Designing a nanobody against a membrane-associated protein from Planctomycetia

Target, a membrane-associated protein from Planctomycetia: MRNEKVELTKVIVVTETQLEDEMLTHFKSLGIKGFTCMSCWGQGHHQVYDEPFIGHSQTRIEIVTTEAIADEIVDYCRQDAYENRAVSAYFELVQVRDPERFV

Starting nanobody, numbered sequentially rather than by an antibody scheme: EVQLLESGGGEVQPGGSLRLSCAASGFTISEYYVSWYRQAPGKQREWVSTINDEGELYYAESVKGRFTISRDNAKNTLYLQMSSLRAEDTAVYYCATPTTYLTPSRKLSTKFYWGQGTLVTVKP

Computed backbone of the complex, before any changes:
Amino acid sequence: MRNEKVELTKVIVVTETQLEDEMLTHFKSLGIKGFTCMSCWGQGHHQVYDEPFIGHSQTRIEIVTTEAIADEIVDYCRQDAYENRAVSAYFELVQVRDPERFV
Amino acid sequence: EVQLLESGGGEVQPGGSLRLSCAASGFTISEYYVSWYRQAPGKQREWVSTINDEGELYYAESVKGRFTISRDNAKNTLYLQMSSLRAEDTAVYYCATPTTYLTPSRKLSTKFYWGQGTLVTVKP
């Protein structure tokens, strides 16, 4: 028999790669069970983040957790110290059948 | 029933040291993530340090090398040893622990339990 689906929140953080370790240290302190990182590049309102020839200058971090922990992650990304840094974060609602792998 | 009670705050000169305590009741401190946060007047609450249920230690970049988190499982108490204190460390310090639960609607949720705080003032 299949386990029933459980609702969780996926938070996505796109950040300068230099900030990745600092951010993950804090996210781990919130009790997240895992994360996925991907190199990326793109363009936002504040600046162009990389030349196509240089490669990736940003990291996309995906975390599946509870809504309250995801809110703490987004609040952390909105802190005053990051106001002029290339940092953004947003949410997606997800369902999982194995919640113990995520929380 | 979960309660957290901070103590050990006070006034100190720059470069000085203080040890904060957080007495926990209603749960076993070694089985949970337990953290210190701080909030200066007019500022957002800031994470300081965490010890997890496996004994791993985490520190905010602003306090690394100066602050040490620890616990005494026999006393069910969390500690924060602060040294090389600076004016920017002036804040009310809180201990906190998150707990996860499943709602009747099958949503996993987290509740944070907070202490009342203890004031640390580093004189200019």

All structures here are computer models, and every effect on binding is predicted from them rather than measured.

1. The first trial makes S109->Q in the binder's CDR3, and the design ranks about level with the start. Serine only grazes target T66, and the longer glutamine does no more than graze T66 and E67. Neither side chain engages the target firmly, which probably explains the tie. The starting sequence remains the best design so far.

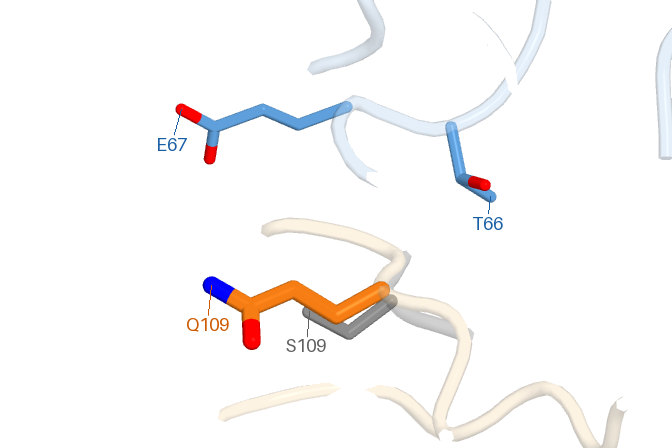
S109->Q beside target T66 and E67, with the old side chain in gray, the new one in orange and the target's residues in blue. Dashes in these pictures mark polar contacts in a single prediction; a bond that most other predictions lack is treated as absent in the text.

2. F112->N, also in CDR3, gives a poorer predicted binder. The phenylalanine ring rests against I69 and E72 on a target helix, whereas the asparagine variant cannot be placed on the target with confidence. A small polar amide is presumably a poor substitute for a broad nonpolar ring. F112 stays.

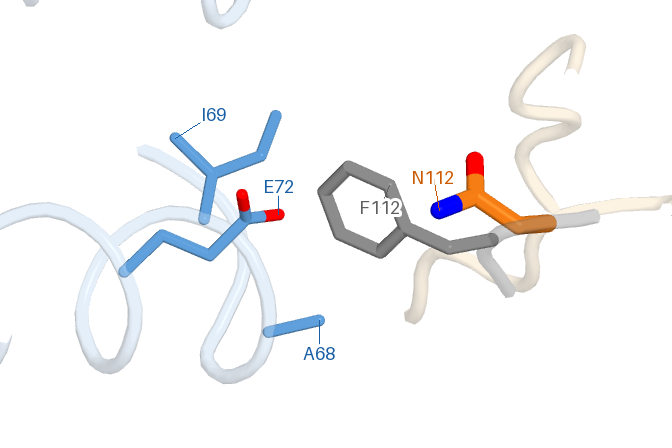
F112->N, shown with target A68, I69 and E72.

3. With K107->Q in CDR3, the design ranks higher. Lysine lies against target E7 and E67 and forms a salt bridge with E67, while glutamine holds no steady contact. Binder R106 also loses its contact with target E4 and its hydrogen bonds to the backbone of K5 and E7. In exchange, binder Q44 gains a hydrogen bond to the backbone of target D80, and binder F112 reaches target L30 and A68. The benefit may come from this resettling of the interface more than from glutamine itself. Q107 is carried forward.

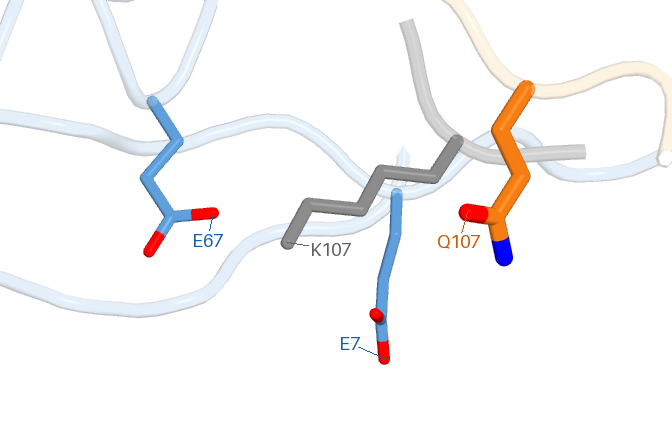
K107->Q, shown with target E7 and E67.

4. Y58->S in CDR2 makes the design far less likely to bind, by the model. Tyrosine spreads across T25, K28 and S29 on a target helix, and with serine the model finds no reliable binding arrangement. Serine keeps a hydroxyl but has neither the ring nor its reach, suggesting that those are what this surface needs. The mutation is dropped.

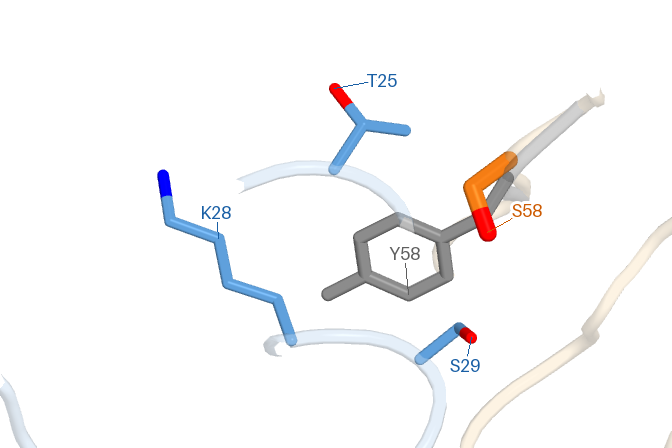
Y58->S laid onto the earlier design's pose, with target T25, K28 and S29.

5. The next trial makes P98->F in CDR3, and the result ranks far higher. Proline only skims target L30 and I69, but phenylalanine sits firmly against both. These two aliphatic side chains offer a hydrophobic patch, and the larger ring probably fills space that proline leaves open, shielding the patch from water. The best design so far now carries F98 and Q107.

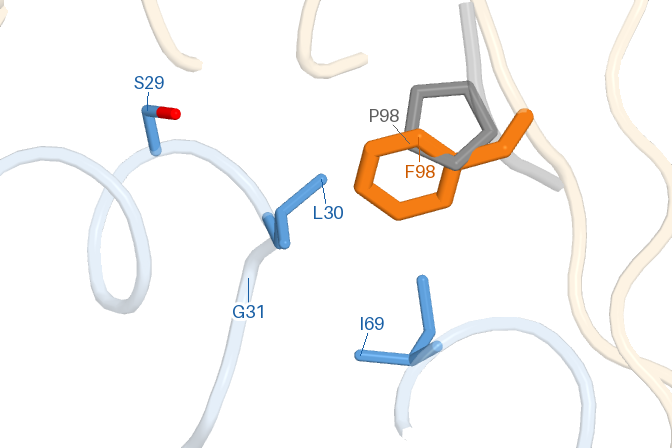
P98->F, shown with target S29, L30, G31 and I69.

6. Two CDR3 mutations together, Q107->R and S109->Q, leave the ranking essentially unchanged. Arginine turns a faint contact with target E7 into a salt bridge, while position 109 still only brushes target T66. The new charge pair brings no evident gain, perhaps because such pairs must repay the cost of displacing water. Neither mutation is kept.

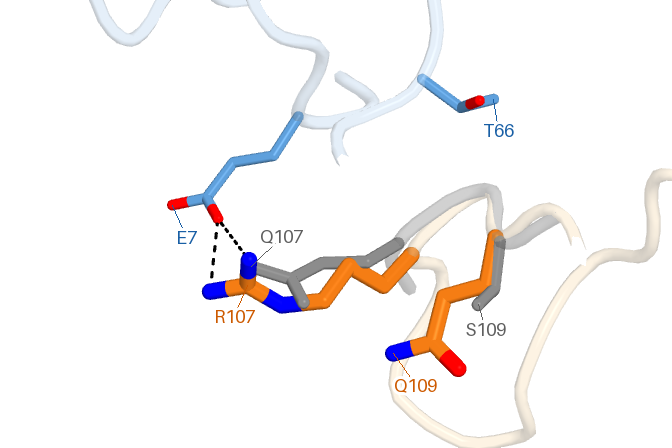
Q107->R and S109->Q, shown with target E7 and T66.

7. Y58->Q in CDR2 yields a much poorer predicted binder. Glutamine retains contact with target K28 and S29 and adds a hydrogen bond to the S29 backbone. However, it gives up tyrosine's contact with target T25, and binder E61 comes away from target E22. The hydrogen bond apparently cannot make up for the ring's wider coverage, and the mutation is set aside.

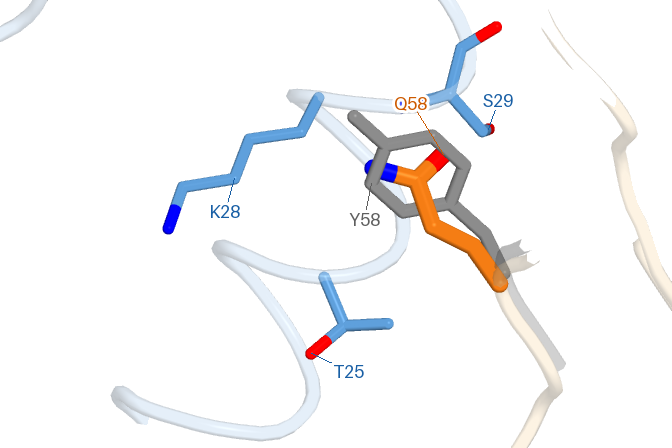
Y58->Q, shown with target T25, K28 and S29.

8. After T50->Y in CDR2, the design ranks far lower. Threonine fits against target S29, and the tyrosine variant has no dependable placement. Binder Y33, W47 and Y58 also gather around S29, so there may be too little room for another large ring. T50 is retained.

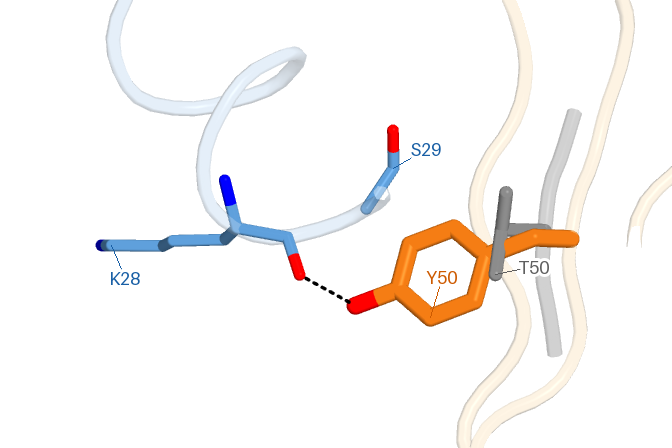
T50->Y, shown with target K28 and S29.

9. Pairing Y58->F in CDR2 with L108->R in CDR3 makes the design more likely to bind, by the model. Phenylalanine covers target T25, K28 and S29 as tyrosine does, so these contacts do not need the hydroxyl. Arginine, like leucine, lies against target L8, P99 and V103, plausibly using the nonpolar stretch of its side chain. The unchanged contacts do not explain the gain, and neither mutation can be credited alone. Both join F98 and Q107 in the best design so far.

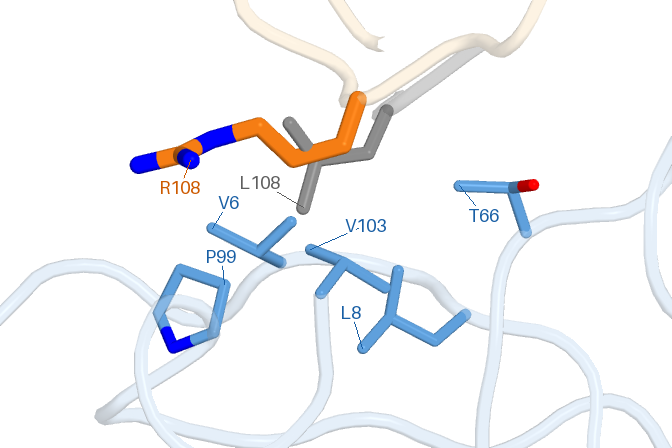
L108->R, shown with target V6, L8, T66, P99 and V103.

10. T50->A in CDR2 ranks far below the best design so far. Threonine touches target S29, and once it is trimmed to alanine the model cannot settle on a bound structure. Since tyrosine also fares badly here, the position seems to need a close fit, with alanine too small and tyrosine too large. Threonine stays.

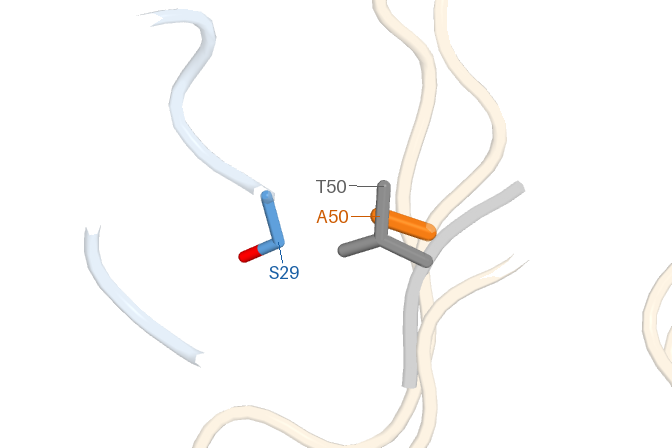
T50->A, shown with target S29.

11. The CDR3 mutation F112->A produces a far poorer predicted binder. By now the ring spans target L30, A68, I69 and E72, sharing L30 and I69 with binder F98. With alanine, the binder's placement becomes uncertain. A methyl group cannot cover the same surface, so this result, like the one for asparagine, points to the ring as a hydrophobic anchor. F112 is kept.

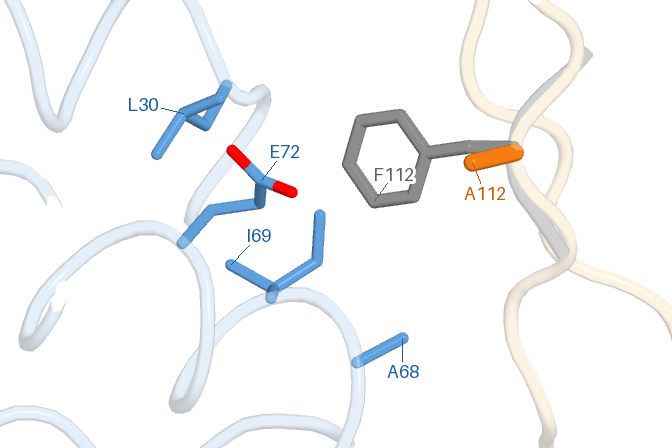
F112->A, shown with target L30, A68, I69 and E72.

12. When F98->T and R108->L are made together in CDR3, the design ranks much lower. Threonine has no lasting contact where phenylalanine meets target L30 and I69. Leucine keeps arginine's contacts with target L8, P99 and V103 and adds V6. Elsewhere, binder R106 regains target E4, but binder T110 loses target A68 and binder F112 loses target L30. Trial 5 makes removal of the ring a plausible cause, although this trial does not separate the two mutations. Neither is adopted.

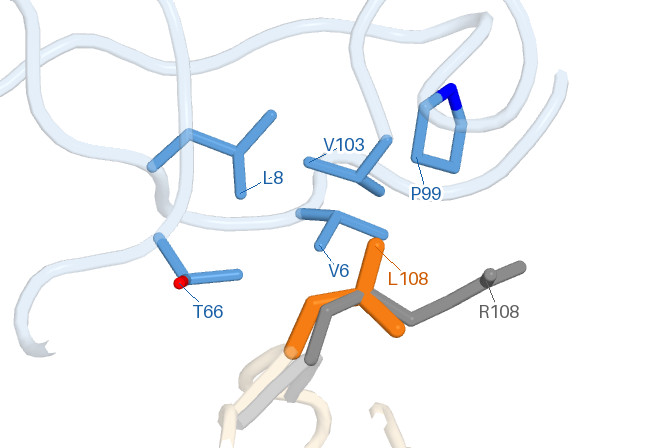
R108->L, shown with target V6, L8, T66, P99 and V103.

13. F58->S in CDR2 leaves the design much less likely to bind, by the model. Phenylalanine lies across target T25, K28 and S29, and serine again gives no trustworthy complex. The outcome is the same whether serine replaces tyrosine or phenylalanine, which strengthens the inference that their shared ring matters. F58 remains.

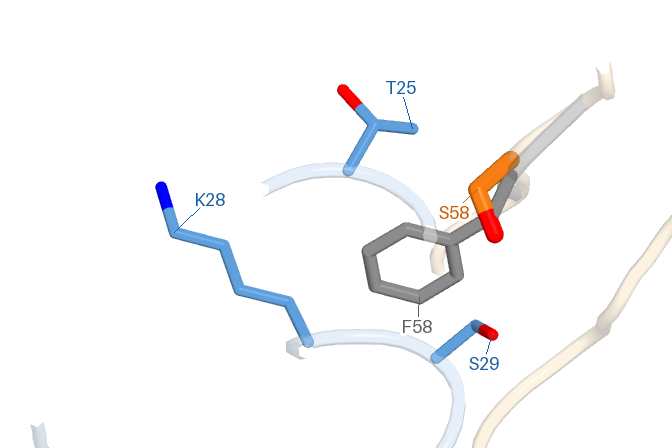
F58->S laid onto the earlier design's pose, with target T25, K28 and S29.

14. With F112->R in CDR3, the nanobody is a far poorer predicted binder. Arginine stays against target E72 and forms a salt bridge with it, but abandons L30, A68 and I69. Binder Y33 picks up target L30 and binder F98 picks up target E72, while binder Q44, E61 and T110 lose their packing against target Q79, E22 and I69, respectively. Matching the charge beside the hydrophobic patch appears to be worth much less than covering the patch. The mutation is discarded.

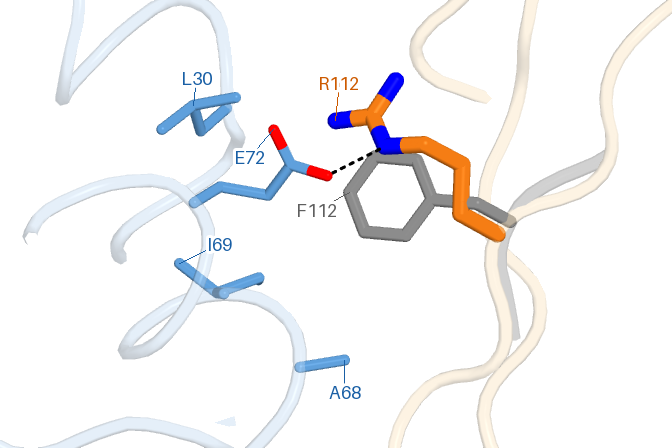
F112->R, shown with target L30, A68, I69 and E72.

15. T110->I in CDR3 sends the design far lower in the ranking. Both side chains touch target A68 and I69, but only threonine has a hydroxyl to hydrogen-bond with target T66. With isoleucine, binder R108 also loses target P99, and binder F112 loses target L30 and I69. The hydrogen bond may hold the loop where its neighbours pack well, or isoleucine's extra bulk may displace them. T110 stays.

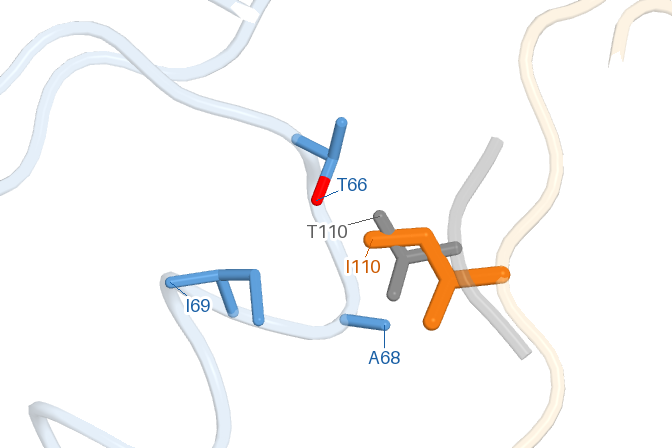
T110->I, shown with target T66, A68 and I69.

16. A design with F58->V in CDR2 is far less likely to bind, by the model. Valine keeps the ring's contact with target T25 but misses K28 and S29, and binder W47 loses its own contact with target T25. Being hydrophobic is apparently not enough. Together with serine and glutamine, valine suggests that this position needs the size and flat face of an aromatic ring, and F58 is retained.

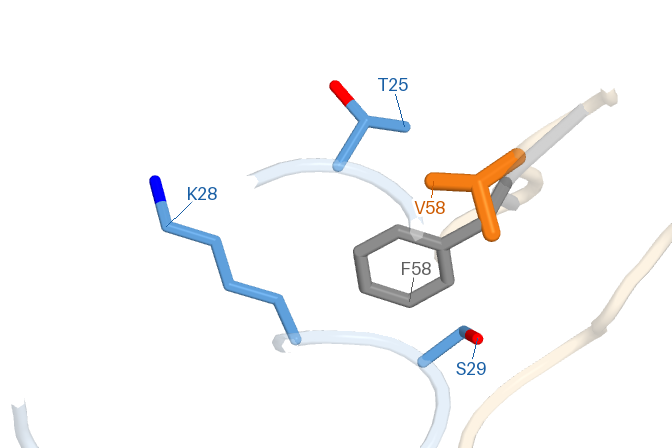
F58->V, shown with target T25, K28 and S29.

17. Combining R108->L and F112->A in CDR3 gives a design that ranks far lower. Beforehand, arginine meets target L8, P99 and V103, and phenylalanine covers target L30, A68, I69 and E72. Afterwards, the complex is too uncertain for contacts to be assigned. F112->A alone causes a large drop in trial 11, so it could account for this one, and little can be concluded about leucine. Neither mutation is kept.

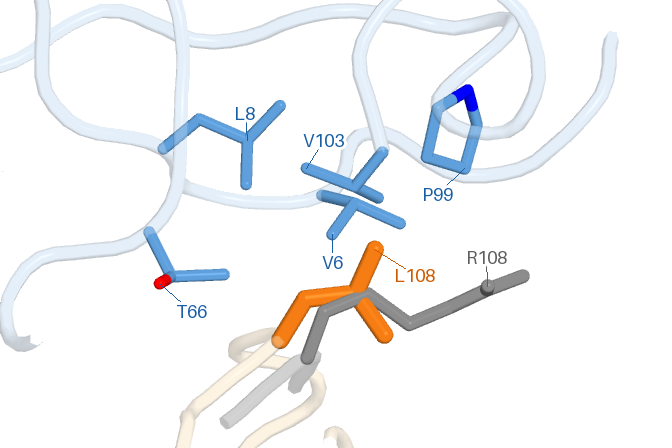
R108->L, shown with target V6, L8, T66, P99 and V103.

The best design overall comes from trial 9. It carries Y58->F, P98->F, K107->Q and L108->R, ranks far higher than the start, and has a confidently predicted interface.

Final nanobody: EVQLLESGGGEVQPGGSLRLSCAASGFTISEYYVSWYRQAPGKQREWVSTINDEGELFYAESVKGRFTISRDNAKNTLYLQMSSLRAEDTAVYYCATFTTYLTPSRQRSTKFYWGQGTLVTVKP

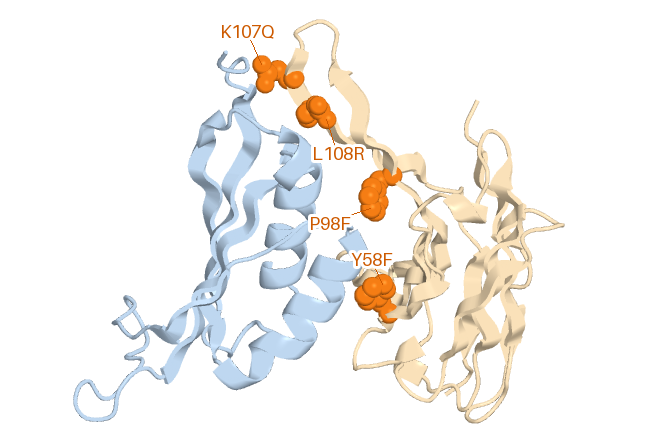
The whole final complex, with the target in pale blue, the binder in pale orange and the side chains that differ from the start as orange spheres.

Against this target, the predictions favor aromatic rings on two helical surfaces. Binder F98 and F112 share the hydrophobic patch at target L30 and I69, with F112 extending to A68 and E72. At binder position 58, phenylalanine or tyrosine spans target T25, K28 and S29. The predictions also favor threonine at binder position 50, fitted against target S29, and at 110, hydrogen-bonded to target T66.

Binder position 108 meets target L8, P99 and V103 with either leucine or arginine, and the choice between them is never tested alone. Binder Y33, Q44, W47 and E61 complete the modelled interface but are not varied. At 107, glutamine is favored over lysine despite making little contact itself.

The changes to avoid, by these predictions, are replacing the rings with smaller or polar side chains, making position 50 much larger or smaller, and exchanging T110 for isoleucine. The model does not reward a new salt bridge or hydrogen bond that comes at the cost of aromatic packing.